# Designing a nanobody against an Achromobacter HEAT repeat protein

The target is a HEAT repeat-containing protein from Achromobacter sp. MFA1 R4.

Target sequence: MANLYTKSEIERLLGSTDRSVVADALLNLCFNSDDPEWILDKCIQAIKDGGDDEIKGLAITCIGHVARMHKRIDRNRVMPILDRELDNPVLSGRAQDALDDIDQFVE

Starting nanobody, numbered sequentially like the target: EVQLVESGGGLVQAGGSLRLSCVASGITDGLIVVAWYRQPPGNERDWVATIFEDFILYADSVKGRFTVSRDNAKNTLYLQMNSLEPEDTATYYCWDYGTAIWGQGTLVTVSS

Modelled complex:
Amino acid sequence: MANLYTKSEIERLLGSTDRSVVADALLNLCFNSDDPEWILDKCIQAIKDGGDDEIKGLAITCIGHVARMHKRIDRNRVMPILDRELDNPVLSGRAQDALDDIDQFVE
Amino acid sequence: EVQLVESGGGLVQAGGSLRLSCVASGITDGLIVVAWYRQPPGNERDWVATIFEDFILYADSVKGRFTVSRDNAKNTLYLQMNSLEPEDTATYYCWDYGTAIWGQGTLVTVSS
């Protein structure tokens, strides 16, 4: 139950049909990896593979965390994803917060 | 050094309520990502709820009965537990994802 996973284990857990397992995996990759490009890849995949607004919301919030902590993010990959979610009334606030983080913290 | 201390556990009758606290010390950026877990007697720890900034997720077994909240000024996470059932009997722990630190736990016993 102490939840330190390898990248391979995280990628397996992200494929789970159990939302709590996917959420735990996202939180672990976001906080326990020093590889911001890999974190971003997984967050984008979670948003694109979608289906569950809670999981998408978590992944969007993780993108904001990457911007704040790592100061670098590939805007070409992220902006279309976040802009699309501005049209989702459930996720628009989270998408705007992540966009604000990118504006404030990313060089 | 990071420490997490849970409190608020006790004995309560089924249908009752309790509020648990998790106080963090040694965290320079405040509580960022914390989860509540519980360990029923003789069983493994089960996830209960997670809070990440303003994002909150609940296990299906507690949705609608348990509420997580946070006081960033006090570095304290709360778990409000309502409509308690005997199956909620467990030692409740908080867990910080950033430091991978567990609290010592607080025992909740729900009697029928």

All structures and effects described here come from computer predictions of the binding interface, not from measurements.

## F52L and L57K

What happens when the binder's CDR2 loop takes F52L and L57K?

The modelled interaction gets much weaker, and the variant cannot be placed reliably on the target. In the parent, binder F52 rests against target L27, F31, L58, T61 and C62, while binder L57 touches target E54. A smaller leucine may underfill that largely nonpolar patch, but the lysine could also be responsible.

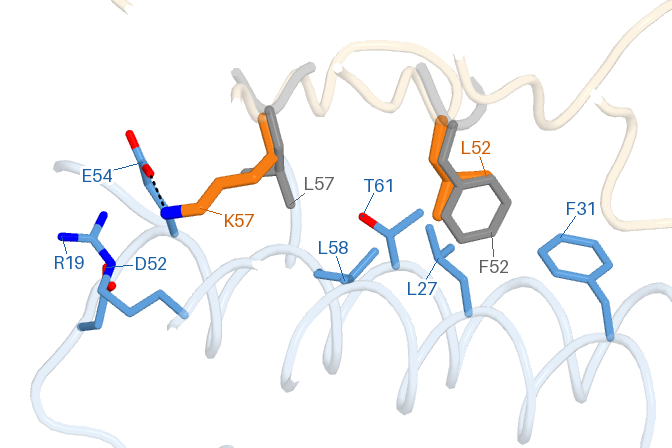
F52L and L57K are shown near target L27, F31, E54 and L58, with old side chains gray, new ones orange and target residues blue. Throughout, dashed lines are the polar contacts of just the one model drawn; the text follows the consensus of the predictions, so the two can differ.

## F55W and Y97I

How does the binder fare with F55W in CDR2 and Y97I in CDR3?

It falls far behind in the prediction, with no dependable binding arrangement. The parent's F55 lies against target E54, G57, L58 and R94. Its Y97 hydrogen-bonds to target D24 and leans on L27 and N28. Isoleucine cannot supply that bond, although this pair does not separate the two effects.

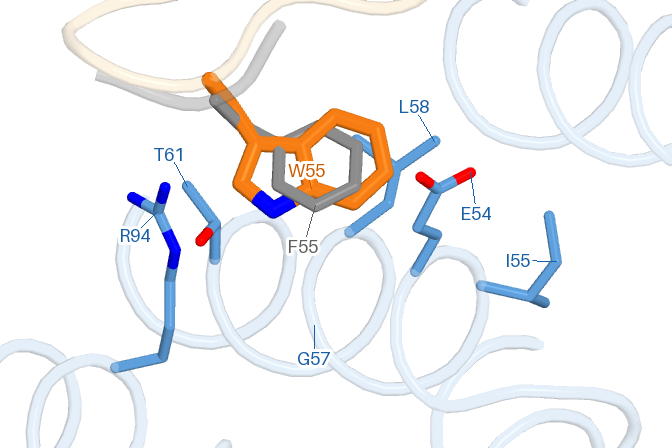
F55W is shown with target E54, G57, L58 and R94.

## L57F and A100Q

What is the effect of L57F in CDR2 together with A100Q in CDR3?

The predicted effect is positive, and this variant becomes the parent. Binder F57 keeps leucine's contact with target E54 and extends to A23 and L58. Where alanine made no lasting contact, binder Q100 touches target A2 and hydrogen-bonds to N3 and N32. Both larger side chains add contacts, and either could outweigh the loss of the salt bridge between binder E53 and target R68.

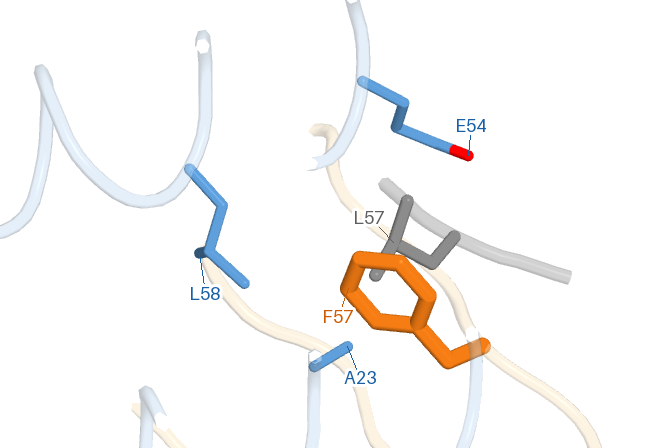
L57F is shown with target A23, E54 and L58.

## F55N and Y97M

What follows from F55N and Y97M?

This variant comes out far behind in the prediction, and its position on the target is uncertain. The parent's F55 covers target E54, G57, L58, T61 and R94, while its Y97 bonds to D24 and touches L27, N28 and F31. Removing both rings and the tyrosine hydroxyl probably costs packing as well as a polar anchor.

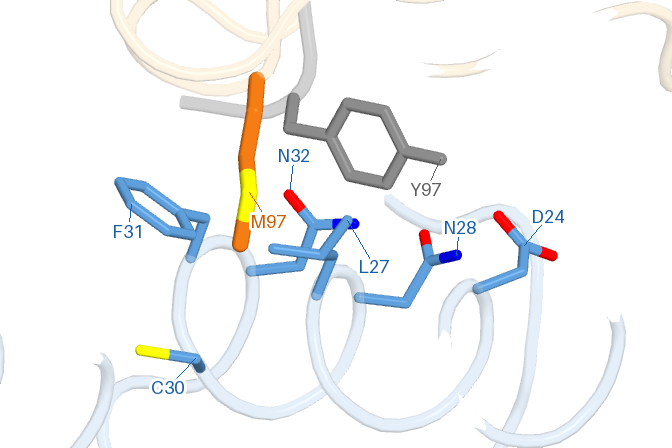
Y97M, laid onto the parent's pose, is shown with target D24, L27, N28 and F31.

## Y97E and G98L

How do the neighboring CDR3 substitutions Y97E and G98L affect the model?

The modelled interaction gets weaker, so the parent stays. Binder E97 hydrogen-bonds to target N32 and the M1 backbone, but gives up tyrosine's contacts with D24, L27, N28 and F31. Its negative charge is plausibly a poor match for the acidic D24. Binder L98 only grazes target F31, much as glycine did.

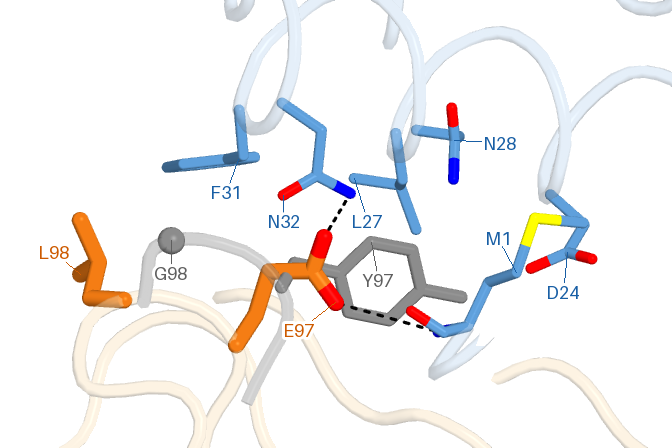
Y97E and G98L are shown with target M1, D24, F31 and N32.

## Y97W and Q100N

What happens when CDR3 takes Y97W and Q100N?

The predicted effect is strongly negative, and no trustworthy complex emerges. Tryptophan is aromatic but lacks the hydroxyl that tyrosine can offer target D24. Asparagine keeps glutamine's amide on a shorter arm, which may not reach target N3 and N32. Either mismatch could matter.

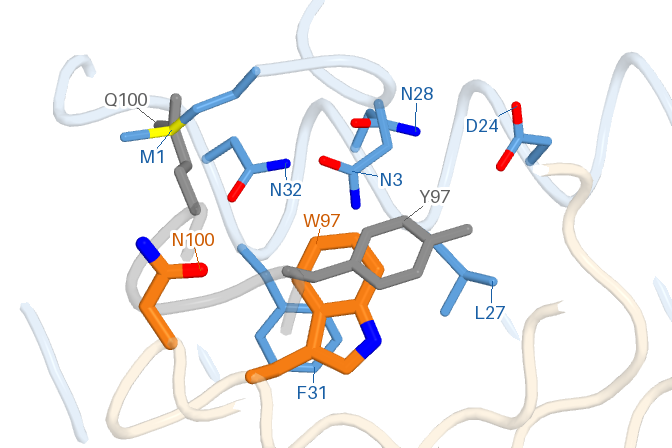
Y97W and Q100N are shown with target N3, D24, N28 and N32.

## G98R

What does G98R do on its own in CDR3?

It makes the modelled interaction stronger and is carried forward. The binder's glycine only brushed target F31 and N32, whereas arginine settles against F31. Its long chain and flat, charged tip suit an aromatic ring, which probably explains the gain.

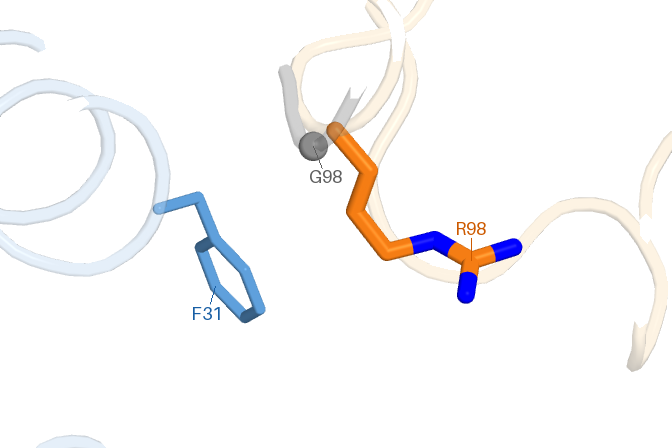
G98R is shown with target F31.

## D54K and F57M

How does the binder respond to D54K and F57M in CDR2?

The variant comes out ahead in the prediction and becomes the parent. Binder D54 formed a salt bridge with target R94. K54 instead lies along R94 and pairs with target D97. The flexible M57 keeps target A23 and E54, leaves L58 and reaches R19 and S20. Binder E53 also regains its salt bridge with target R68, while binder F55 loses some packing. With so much moving, neither substitution can take sole credit.

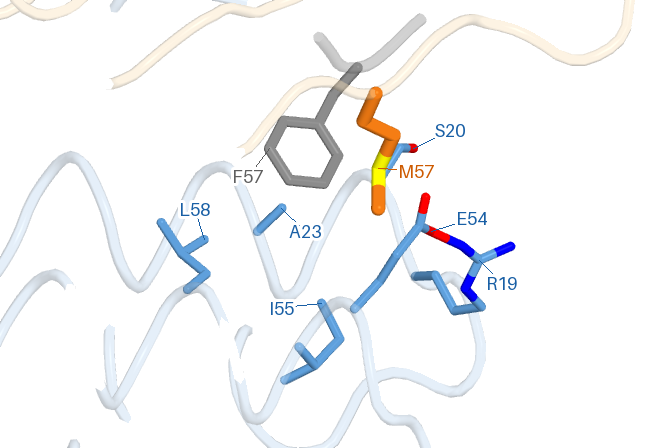
F57M is shown with target R19, S20, A23 and E54.

## T50I and Y97H

What results from T50I in CDR2 combined with Y97H?

The modelled interaction becomes much weaker. Binder I50 sits against target L27, which threonine hardly reached. However, binder H97 touches only target F31, losing tyrosine's bond to D24 and its packing with L27 and N28. The shorter histidine seems the likelier cause, though it is not tested alone.

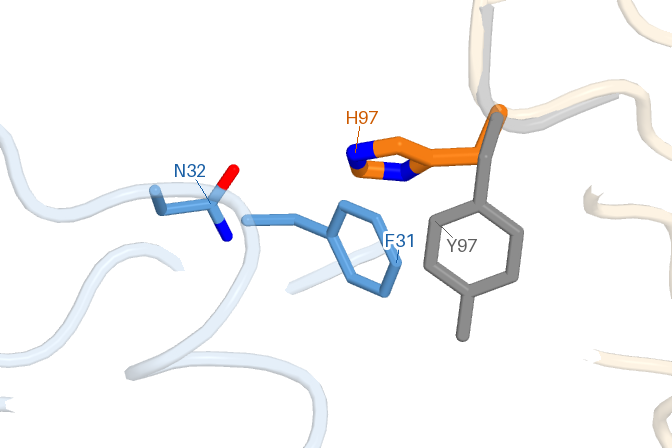
Y97H is shown with target F31 and N32, with the old binder laid onto the new pose.

## F52L and R98H

Where does the variant with F52L and R98H stand against the parent?

It comes out behind in the prediction, and the binder shifts on the target. Binder L52 keeps target F31 and T61 but loses L27 and L58. Binder H98 makes no steady contact, whereas arginine lay against target F31. Framework Y37 gains contacts with target L4 and D24, apparently too little to offset two smaller side chains.

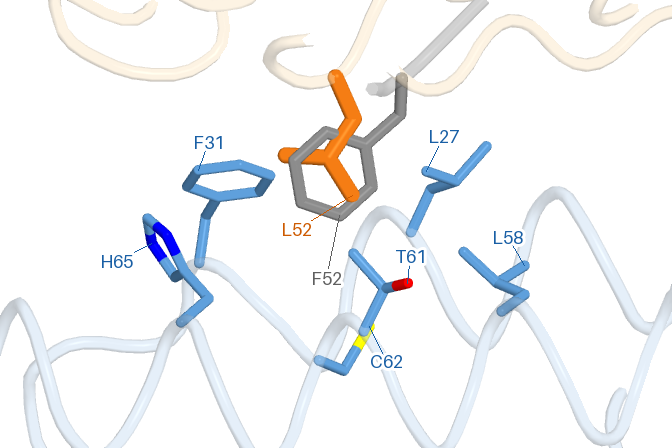
F52L is shown with target L27, F31, L58 and T61.

## V33A and I56R

What is the effect of V33A in CDR1 with I56R in CDR2?

The predicted effect is positive, and both substitutions are kept. Binder A33 retains target F31 but loses valine's contact with L27. Binder R56, like isoleucine, only skims target E54. Binder Y97 now reaches target F31, perhaps because alanine leaves more room, but the contacts do not clearly explain the gain.

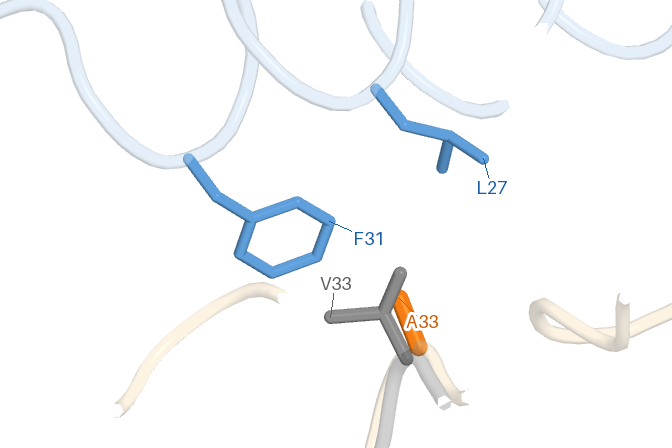
V33A is shown with target L27 and F31.

## F52H and F55Q

What happens when CDR2 takes F52H and F55Q?

The variant lands far behind in the prediction. Binder H52 hydrogen-bonds to target H65 but loses F31 and C62. Binder Q55 bonds to target R94 and the E54 backbone but leaves L58. The new hydrogen bonds appear to be a poor exchange for covering nonpolar surface.

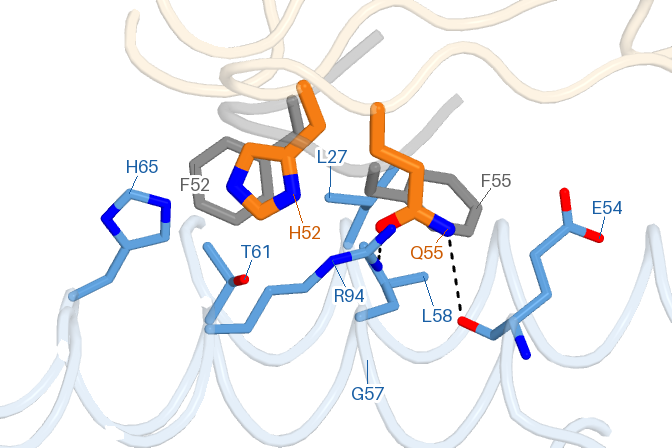
F52H and F55Q are shown with target L27, E54, L58, H65 and R94.

## K54D

How does K54D, which restores the binder's starting residue, compare with the parent?

The modelled interaction gets weaker, so lysine stays. Binder K54 lay along target R94 and formed a salt bridge with D97. Aspartate keeps neither contact and puts a negative charge near D97. This single substitution supports a preference for lysine, probably through charge pairing.

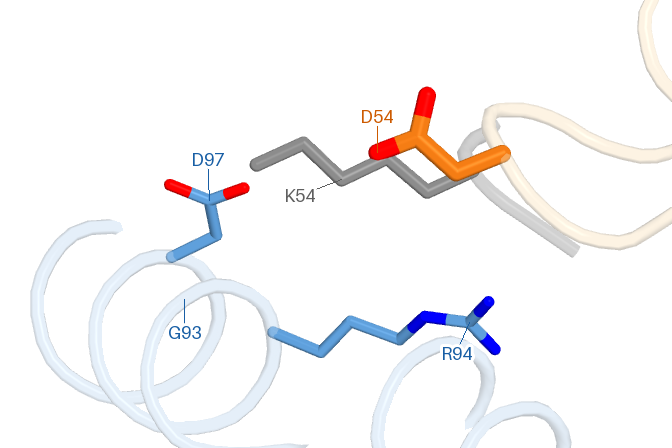
K54D is shown with target G93, R94 and D97.

## K54N and M57V

What do K54N and M57V do together?

Their predicted effect is strongly negative. The neutral binder N54 has no lasting contact with the target, so the salt bridge to D97 disappears. The short binder V57 only grazes target A23 and L58, where methionine spanned R19, S20 and A23. Binder F52 also loses target L58 and C62, suggesting that CDR2 sits less snugly.

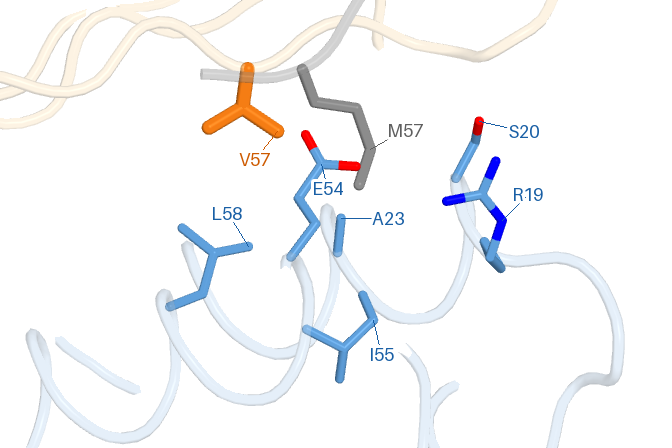
M57V is shown with target R19, S20, A23 and L58.

## F55W

How does F55W behave by itself?

The modelled interaction is essentially unchanged, and the parent is retained. Like phenylalanine, binder W55 touches target L58. It adds G57, R94 and a hydrogen bond to the E54 backbone, but binder K54 and M57 lose packing, which may cancel the benefit. This tolerance points to Y97I as the problem in the earlier pair, although the parent has since changed.

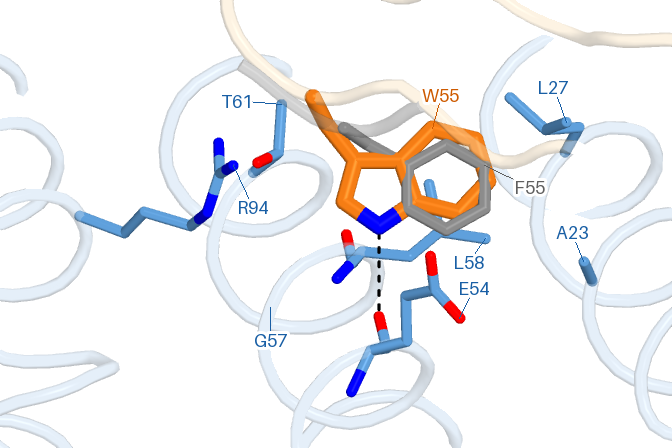
F55W is shown with target E54, G57, L58 and R94.

## F52Y and Y97N

What is the result of combining F52Y with Y97N?

The modelled interaction is much weaker. Binder Y52 keeps most of phenylalanine's packing and hydrogen-bonds to target H65, though it loses C62. Binder N97 retains only target L27, giving up D24, N28 and F31, and binder R98 also leaves F31. The larger disruption is in CDR3, so tyrosine at 52 cannot be judged separately.

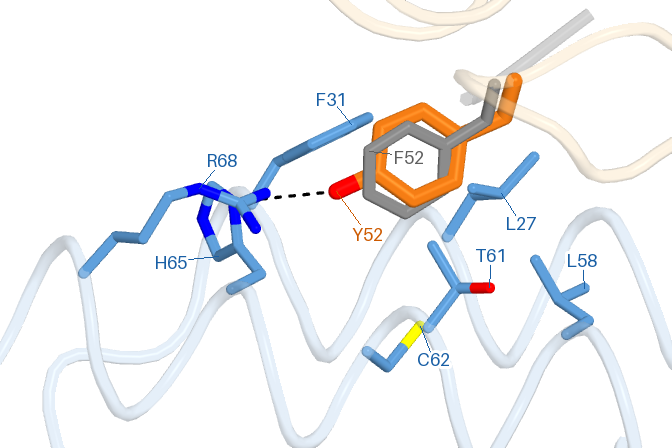
F52Y is shown with target L27, F31, L58, T61 and H65.

## F52R

What does F52R do as a single substitution?

The predicted effect is strongly negative, leaving no reliable placement of the binder. The parent's F52 nestles among target L27, F31, L58, T61, C62 and H65. Arginine would bring a charge into this mostly nonpolar site, probably shedding water without finding an acidic partner.

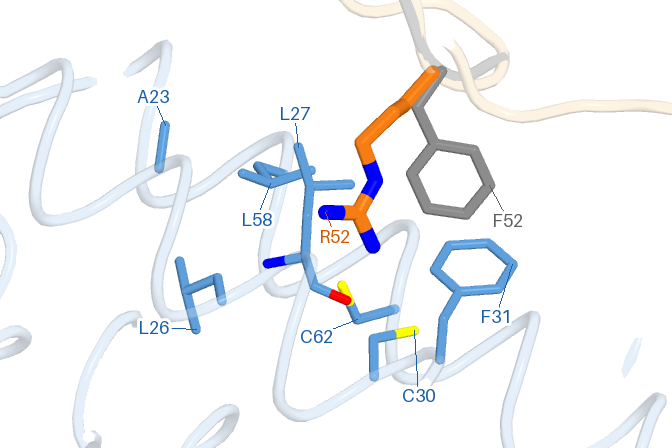
F52R, laid onto the parent's pose, is shown with target L27, F31, L58 and C62.

## The resulting design

The best design overall carries V33A, D54K, I56R, L57M, G98R and A100Q. It comes out far ahead of the starting nanobody in the prediction, and its interface is modelled with confidence.

Final sequence: EVQLVESGGGLVQAGGSLRLSCVASGITDGLIAVAWYRQPPGNERDWVATIFEKFRMYADSVKGRFTVSRDNAKNTLYLQMNSLEPEDTATYYCWDYRTQIWGQGTLVTVSS

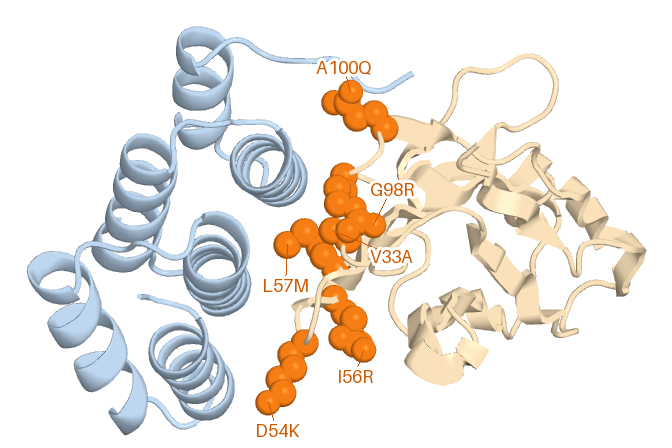
The whole final complex is shown with the target pale blue, the binder pale orange and side chains that differ from the start as orange spheres.

## What this target wants from a binder

The predictions favor two aromatic anchors. Binder F52 covers the patch around target L27, F31 and L58. Binder Y97 combines ring packing on L27, N28 and F31 with a hydrogen bond to D24. Every variant that replaces either falls behind, though only F52R is tested alone.

Around these anchors, the models favor arginine at binder 98 against target F31, and lysine at binder 54 opposite target D97. Binder E53 supplies the complementary charge for target R68. Binder 55 accepts phenylalanine or tryptophan against target L58. With support only from paired substitutions, the predictions also favor methionine at binder 57 across target R19, S20 and A23, glutamine at 100 bonding to target N32, and alanine at 33 together with arginine at 56.

The predictions argue against a charge at binder 52, an acid at 54 and losing the tyrosine at 97. They also caution against shortening the side chains at 57, 98 and 100, or trading the rings at 52 and 55 for polar groups, even when new hydrogen bonds form.